The target is a putative response regulator protein from Flavobacteriia.

Target sequence: MNNNLIKNACVIDDDKLYVSLVQMLITKNKIPVELLIFENGKLAFDYFQSELKKDNPKVPEVILLDLNMPVMDGWEFLEVIEPYMPAMNTKLNVVSSTINPAEVKKVKKLDFVHSFMTKPINKEAILTAFSKE

Starting binder sequence: QNVWEVMLDSVDDVEEFVKLAVKFGSDKLRARIILLDAKDNPEVKKGPDEVVRRVKKVAGAALERLNAYYDKDGNLILDLLFDKKKGEEAAANQ

Predicted starting complex, target first:
């Protein structure tokens, strides 16, 4: 196993097939990454807002954020999480099934976003996404 | 968008993905499963029949189309088309 992996990751995505696939791949390949999962931006934001009030907050090192979600979409999440990002030391990655150039352009204007990438859906892509670099 | 492409390295993982696709996938879902190193996999090295049988059993009537073939790199390719409404109609008639 690559010892250059982060320990805690977060997926914010309402696609139950995708989330279940990621969980399956982590479990079956014994990838030593602990995964937080939120099915919409509101649940994720409420978690981070509450957690960051603690003396020793448990925050992920990597977030994979989907933009197209119900309740609070990913664009709305990006707006509300931005002021908290300096306290998190988190690489926030926007993910999509298909790379849309217009969305890439909009995301690149946000200096706190680490990258825009294709959703990792295999072992090697997951290992890359959860790499410390 | 219309085609899910997933790389898996065991027949158990293929079966699990198919279960997830039936449970959580869209009503009309196209998937390509790439079962890596099939020639080196004891479950499939002599042919795809057991994998095909397990996939058909798990997907039931929801599976509209299944094509299985080996690629030039020794992987087993499963091209699947799910139709969940067709599966629901068949279950209601049974």
């Amino acid at each position: 196993m690559n010892n250059n992996l982060i320990k805690n990751a977060c997926v914010i995505d309402d696609d139950k097939l995708y989330v279940s696939l990621v969980q399956m791949l982590i479990t079956k390949n014994k990838i030593p990454v602990e995964l937080l999962i939120f099915e919409n931006g509101k649940l994720a934001f409420d978690y981070f807002q509450s957690e960051l009030k603690k003396d020793n907050p448990k925050v992920p090192e990597v977030i994979l954020l989907d933009l197209n979600m119900p309740v609070m979409d990913g664009w709305e999440f990006l707006e509300v999480i931005e002021p908290y990002m300096p306290a998190m030391n988190t690489k926030l990655n926007v993910v999509s099934s298909t790379i849309n150039p217009a969305e890439v352009k909009k995301v690149k204007k946000l200096d706190f976003v680490h990258s825009f990438m294709t959703k990792p859906i295999n072992k090697e892509a997951i290992l890359t996404a959860f790499s410390k670099e | 968008q219309n085609v899910w492409e997933v790389m898996l390295d065991s027949v158990d993982d293929v079966e699990e993905f198919v279960k997830l696709a039936v449970k959580f996938g869209s009503d009309k879902l196209r998937a390509r499963i790439i079962l890596l190193d099939a020639k080196d996999n004891p479950e499939v090295k002599k042919g795809p029949d057991e994998v095909v049988r397990r996939v058909k059993k798990v997907a039931g009537a929801a599976l509209e189309r299944l094509n299985a073939y080996y690629d030039k790199d020794g992987n087993l390719i499963l091209d699947l088309l799910f139709d969940k409404k067709k599966g629901e109609e068949a279950a209601a008639n049974q």

All structures and binding effects described here come from computation, not from measurement.

Is predicted binding worse or better with the binder replacements W4F and F24Y? Better. On the binder's first strand, F4 keeps tryptophan's contacts with target L17 and Y18 and adds L21. On its first helix, Y24 lies against target K16, L17 and S20, as phenylalanine did. Binder A21 and L29 also meet target L17. The smaller ring at position 4 may fit this hydrophobic patch more closely, though neither replacement is tested alone. This variant becomes the parent, the design on which further replacements are made.

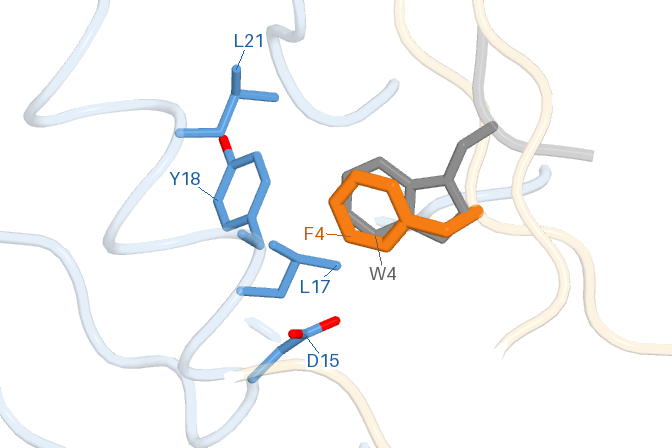
W4F with target D15, L17, Y18 and L21, showing the old side chain in gray, the new one in orange and target residues in blue. Here and below, any dashes link polar atoms that lie close in one sampled model; the discussion ignores those that don't recur across predictions.

Is the D9E, D13E variant predicted to lose affinity? No, it gains predicted affinity. On the first helix, D13 forms a salt bridge with target K28, whereas the longer E13 rests against M24 and K28 and hydrogen-bonds to N29. In a binder loop, E9 grazes target N29 and K123, where D9 has no lasting contact. Binder A21 slips from target L17, but glutamate's extra reach plausibly outweighs that. The parent now carries these replacements too.

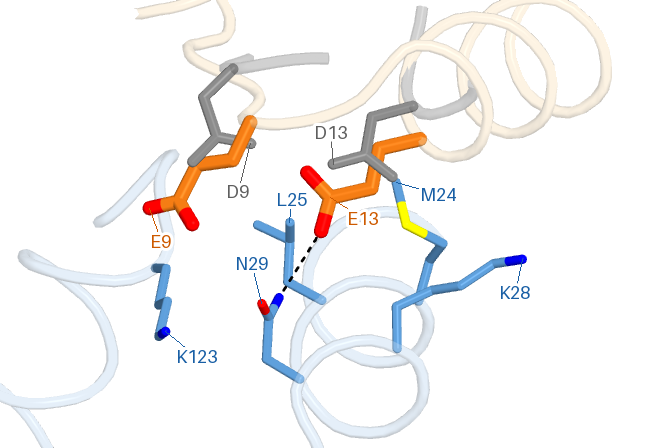
D13E and D9E with target M24, L25, K28, N29 and K123.

Relative to the parent, is the E9D, Y24N variant modelled as a tighter or a looser binder? Neither; it is about level. D9 brushes only target K123. N24 keeps tyrosine's contacts with target K16 and L17 and hydrogen-bonds to S20, which may compensate for the missing ring. The parent stays.

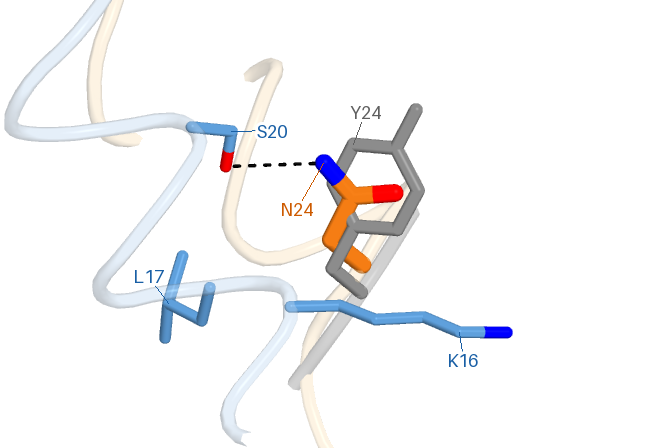
Y24N with target K16, L17 and S20.

Is computed binding worse or better with E9D and E13R? Far worse. The binder adopts a different pose, in which D9 has no stable contact. R13 gives up glutamate's partners, target M24, K28 and N29, for a salt bridge with D15 and contact with L17. Since the previous variant tolerates E9D, the likelier cause is arginine's positive charge, poorly suited to a place beside target K28.

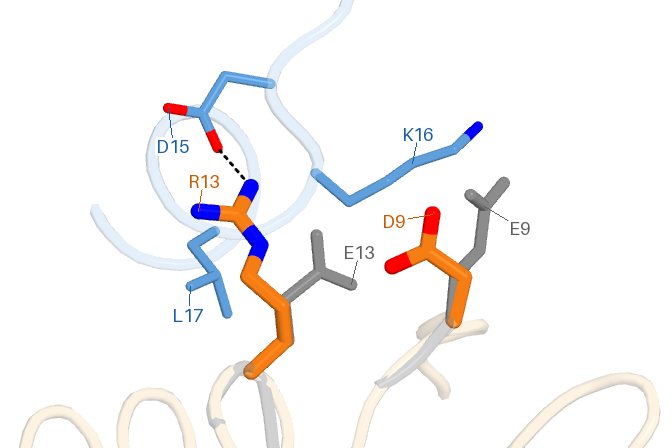
E13R and E9D with target D15, K16 and L17, the old binder superimposed on the new pose.

Does the E5V, E13H variant lose predicted affinity? Yes, a great deal. On the first strand, V5 sits more firmly than glutamate against I121 in a target loop. H13, however, retains only target K28, losing M24 and the hydrogen bond to N29. Histidine probably cannot reproduce glutamate's flexible reach and negative charge, although the valine may share the blame.

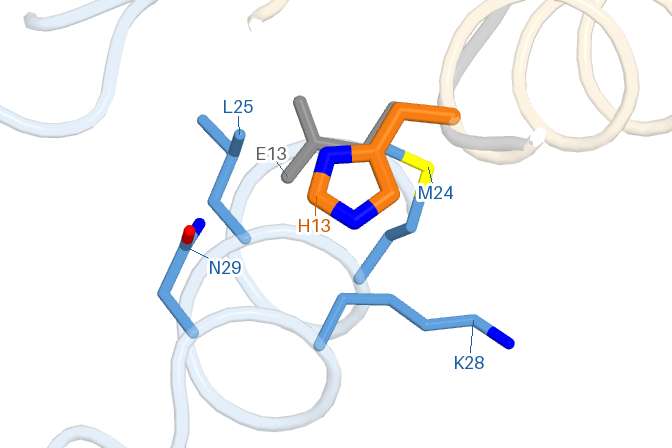
E13H with target M24, L25, K28 and N29.

Is the E5W, Y24V variant expected to bind more tightly or more loosely than the parent? More loosely. Despite its size, W5 only skims target I121, as glutamate does. V24 keeps target K16 and L17 but loses S20, and binder E13 loses target M24. Valine may be too short and nonpolar to engage the serine as tyrosine and asparagine do.

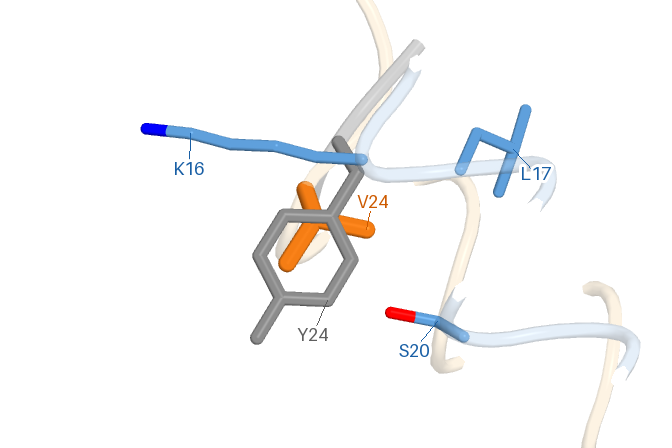
Y24V with target K16, L17 and S20.

Is modelled binding worse or better with A21G and L29A? Much worse. On the binder's first helix, position 21 is in marginal contact with target L17 as either alanine or glycine. On its second strand, L29 nestles against that leucine, but A29 makes no lasting contact. Shortening the side chain likely uncovers a hydrophobic spot, and glycine may also destabilize the helix.

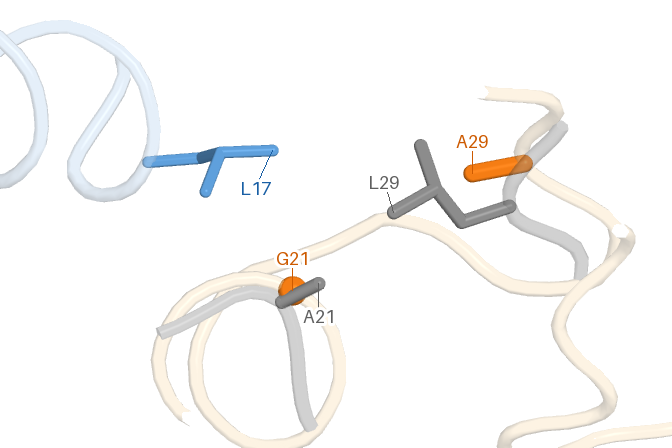
A21G and L29A with target L17.

Is the F4Y, E5D variant computed to lose affinity? No, predicted affinity is roughly preserved. Y4 keeps target L17 and trades Y18 and L21 for a hydrogen bond to D15, while D5, like glutamate, just reaches I121. Binder F17 shifts from target L17 to L21, binder V6 loses target L21, and binder L20 loses target M24. The new polar bond may offset the lost packing. The parent is kept.

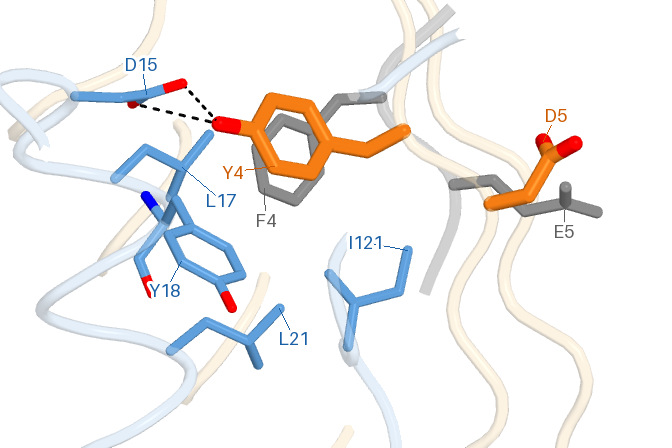
F4Y and E5D with target D15, L17, Y18, L21 and I121.

Against the parent, is the E16Q, L20V variant a tighter or a looser binder in the predictions? Far looser. Both positions lie on the first helix. Q16 keeps target M24 but loses K28, and V20 keeps target S20 but exchanges M24 for L17. Binder F4, E13 and F17 also lose contact with target Y18, M24 and L17, respectively. Removing a charge near the lysine and shortening the side chain over the methionine could both contribute.

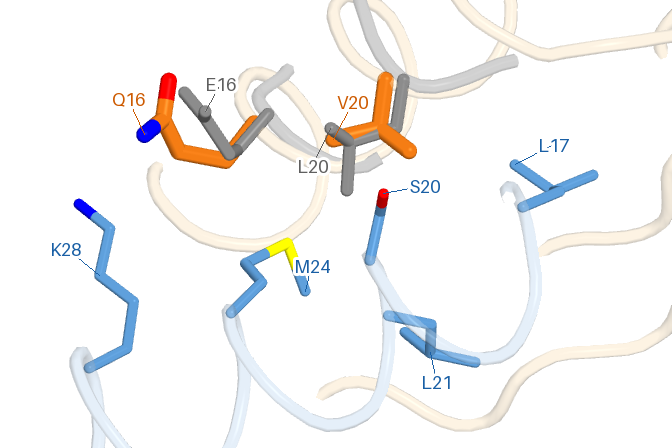
L20V and E16Q with target L17, S20, L21, M24 and K28.

Is predicted binding worse or better with V6A and Y24H? Far worse. In the parent, V6 on the first strand meets target L21, and Y24 covers target K16, L17 and S20. The variant cannot be placed reliably on the target, so its contacts offer no explanation. Alanine might leave a gap over L21, but histidine's part is unknown.

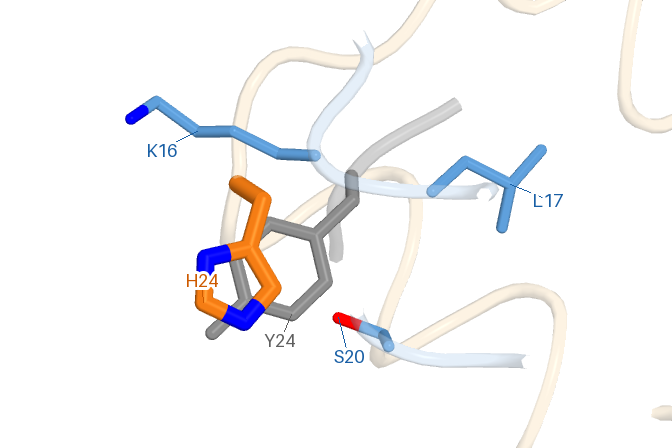
Y24H with target K16, L17 and S20.

Does the M7T, E16K variant lose modelled affinity? Yes, by a wide margin. On the first strand, M7 leans on target N122, which the shorter T7 hardly reaches. Binder K16 still meets target M24, but brings a positive charge close to target K28, where glutamate offers a negative one. Binder E13 loses its hydrogen bond to target N29, and binder L29 leaves target L17. Repulsion between the lysines is a plausible cause.

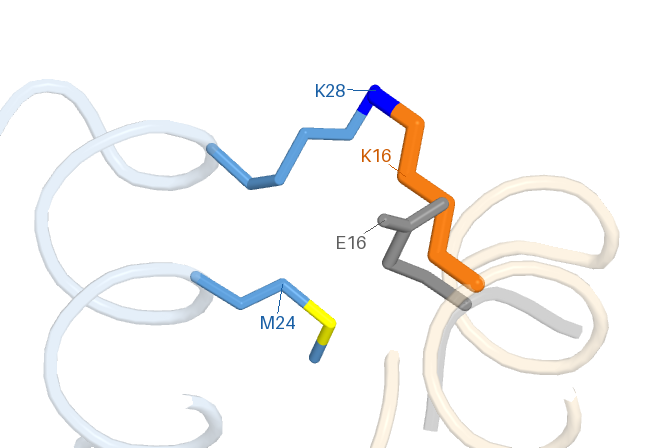
E16K with target M24 and K28.

Compared with the parent, is the L8F, E13D variant predicted to be a tighter or a looser binder? Looser. On the first strand, L8 only brushes target L21, M24 and L25, while F8 presses against L21 and M24. D13 keeps target M24 and K28 and forms a salt bridge with the lysine, but loses the hydrogen bond to N29. Binder A21 gains target L17, while binder M7 and E16 lose target N122 and K28, respectively. Aspartate may be too short, or the ring may displace its neighbours.

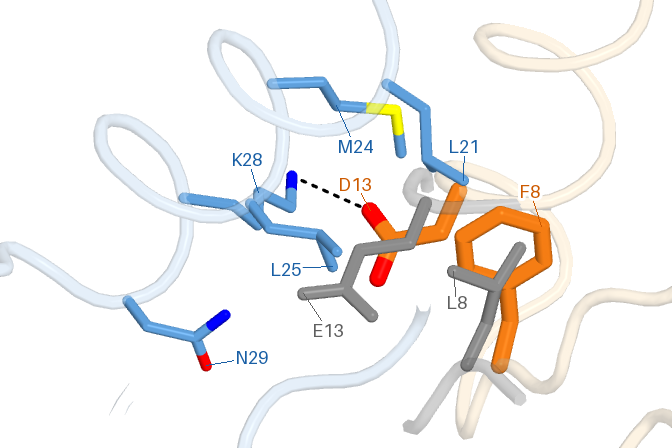
E13D and L8F with target L21, M24, L25, K28 and N29.

Is computed binding worse or better with E16R and L29I? Much worse. The parent's E16 lies along target M24 and K28, and its L29 meets target L17. No trustworthy binding arrangement emerges for the variant, so new contacts cannot be read. Charge repulsion from target K28 would fit the result with E16K, but remains an inference.

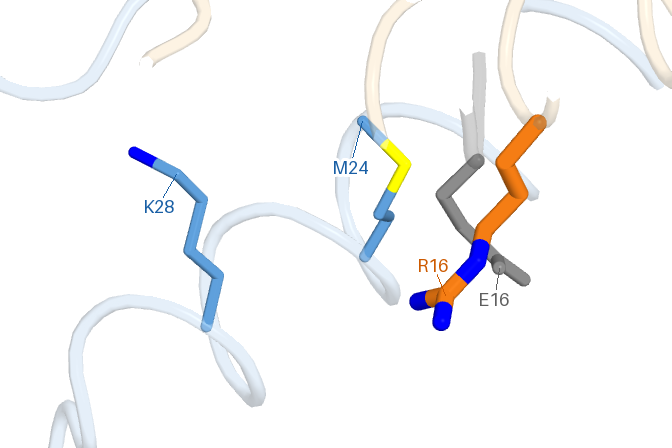
E16R with target M24 and K28.

Is the D12E, L29Y variant expected to lose affinity? Yes, predicted affinity falls. On the first helix, D12 scarcely reaches target K28, whereas E12 lies against it and forms a salt bridge. Y29 keeps leucine's contact with target L17, but binder F17 loses its own. The bulky tyrosine may disturb packing there, and the added salt bridge is not enough to put the variant ahead.

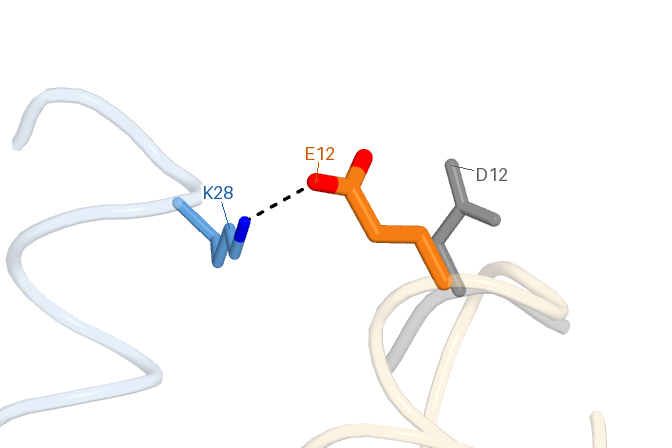
D12E with target K28.

Relative to the parent, is the F4Y, L29I variant modelled as tighter or looser? Neither; predicted affinity about matches. Y4 again hydrogen-bonds to target D15 and keeps L17, giving up Y18 and L21. I29 touches target L17 more lightly than leucine does. Binder F17 gains target L21, binder A21 gains target L17, and binder Q1 hydrogen-bonds to target S97, so gains and losses may cancel. Isoleucine's acceptability here points to arginine as the main problem in the E16R, L29I variant. The parent is unchanged.

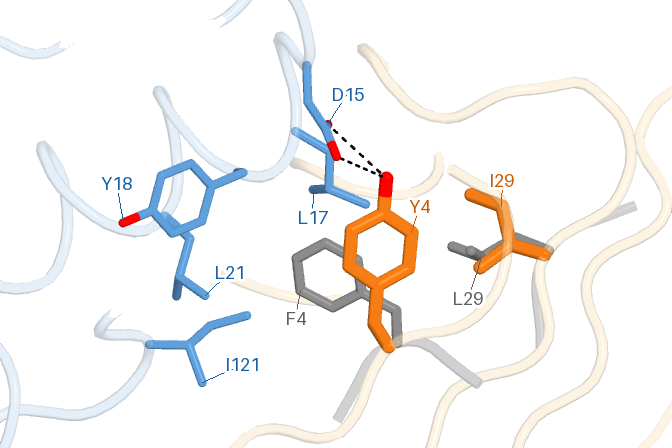
F4Y and L29I with target D15, L17, Y18, L21 and I121.

Is predicted binding worse or better with E13D and E16Q? Worse. D13 makes a salt bridge with target K28 but loses M24 and the hydrogen bond to N29. Q16 holds target M24 and lets go of K28. Even these conservative replacements come at a cost, suggesting that this end of the target helix suits side chains that are both long and acidic.

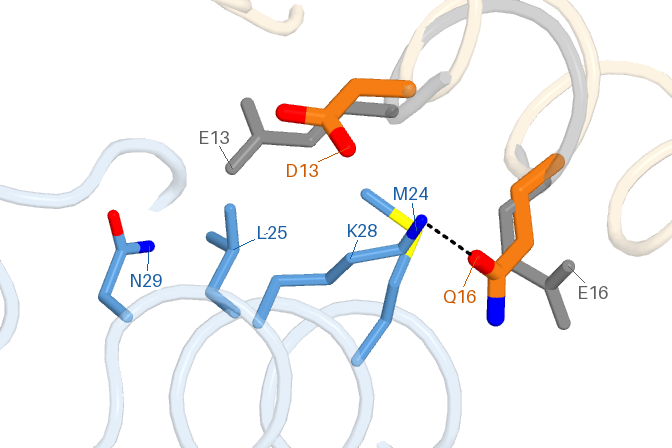
E13D and E16Q with target M24, L25, K28 and N29.

Does the L8W, L20N variant lose computed affinity? Yes, heavily. W8 turns leucine's light touches into firm contact with target L21, M24 and L25, and adds K28. N20 keeps target S20 but loses M24. Binder F4 gains target P120, binder F17 gains target M24, and binder E9 forms a salt bridge with target K28. Meanwhile, binder M7 loses target N122, and binder E13 loses target M24 and N29. Tryptophan may crowd out established contacts, and polar asparagine is probably a poor partner for methionine.

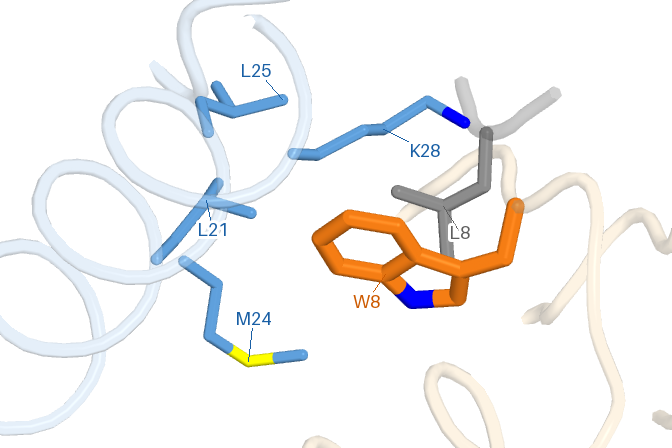
L8W with target L21, M24, L25 and K28.

Is the E9L, G25Q variant predicted to bind more tightly or more loosely than the parent? Far more loosely. Both positions are in binder loops, with E9 grazing target N29 and K123, and G25 grazing target L17. The variant's placement is too uncertain to interpret, and such faint parental contacts do not explain the drop. One possibility is that the loop needs a backbone shape that glycine adopts most easily.

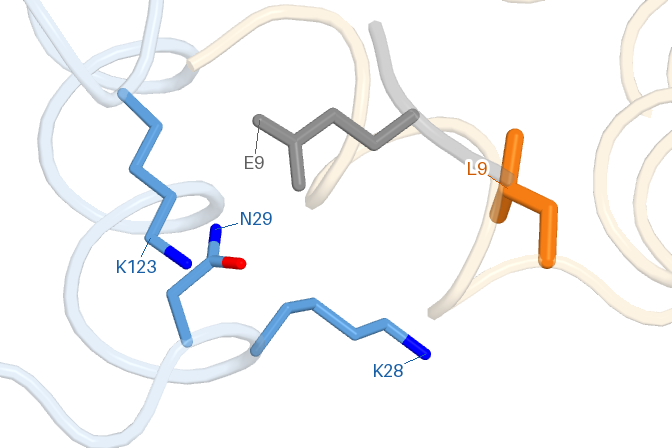
E9L with target K28, N29 and K123, the variant superimposed on the parent's pose.

Is modelled binding worse or better with E5Q and L20V? Far worse. Q5, like glutamate, only skims target I121. V20 again keeps target S20 and swaps M24 for L17, and binder E13 loses target M24 as well. With so little changing at position 5, valine is the likelier cause: it uncovers the methionine and is less suited to a helix than leucine.

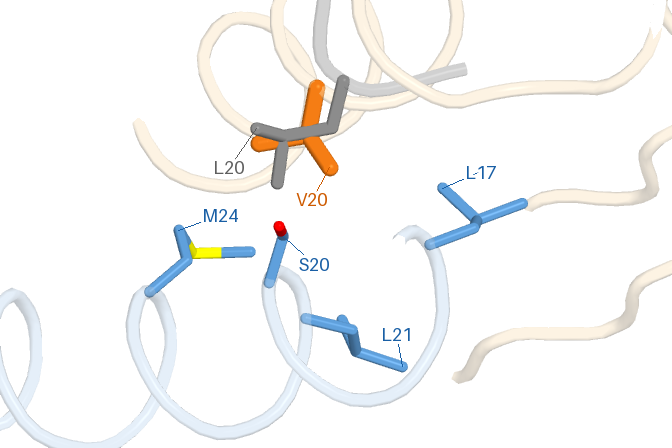
L20V with target L17, S20, L21 and M24.

The best design overall is the parent established by the second variant, carrying W4F, D9E, D13E and F24Y. Its predicted binding is far better than the starting design's, and its interface is modelled with confidence.

Final binder sequence: QNVFEVMLESVDEVEEFVKLAVKYGSDKLRARIILLDAKDNPEVKKGPDEVVRRVKKVAGAALERLNAYYDKDGNLILDLLFDKKKGEEAAANQ

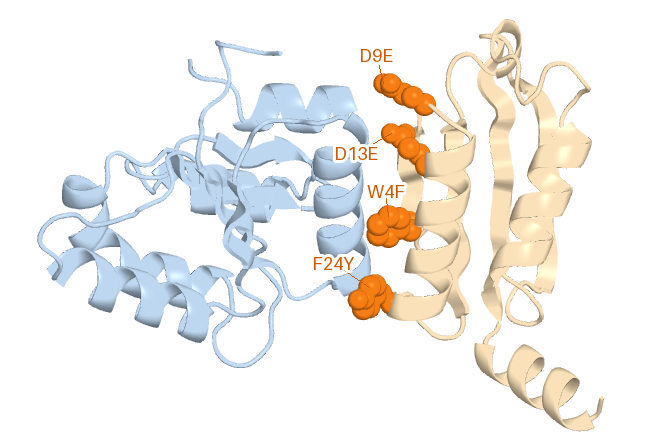
The whole final complex, with the target in pale blue, the binder in pale orange and side chains that differ from the start as orange spheres.

For this target, the predictions favor hydrophobic cover over its helical residues L17, Y18, L21 and M24. Binder F4, V6, F17, L20 and L29 supply that cover, while binder M7 rests on target N122. Binder position 4 accepts phenylalanine or tyrosine, position 29 leucine or isoleucine, and position 20 does best as leucine. At binder position 24, tyrosine or asparagine can engage target K16, L17 and S20. Around target M24, K28 and N29, the predictions favor glutamates at binder positions 13 and 16.

Because the replacements come in pairs, the cautions rest on patterns and not on isolated effects. The predictions argue against positive charge near target K28, shortening E13 or neutralizing E16, shrinking V6, L20 or L29, and placing large rings at binder position 8. An added salt bridge or extra packing does not reliably improve predicted binding when established contacts are lost along the way.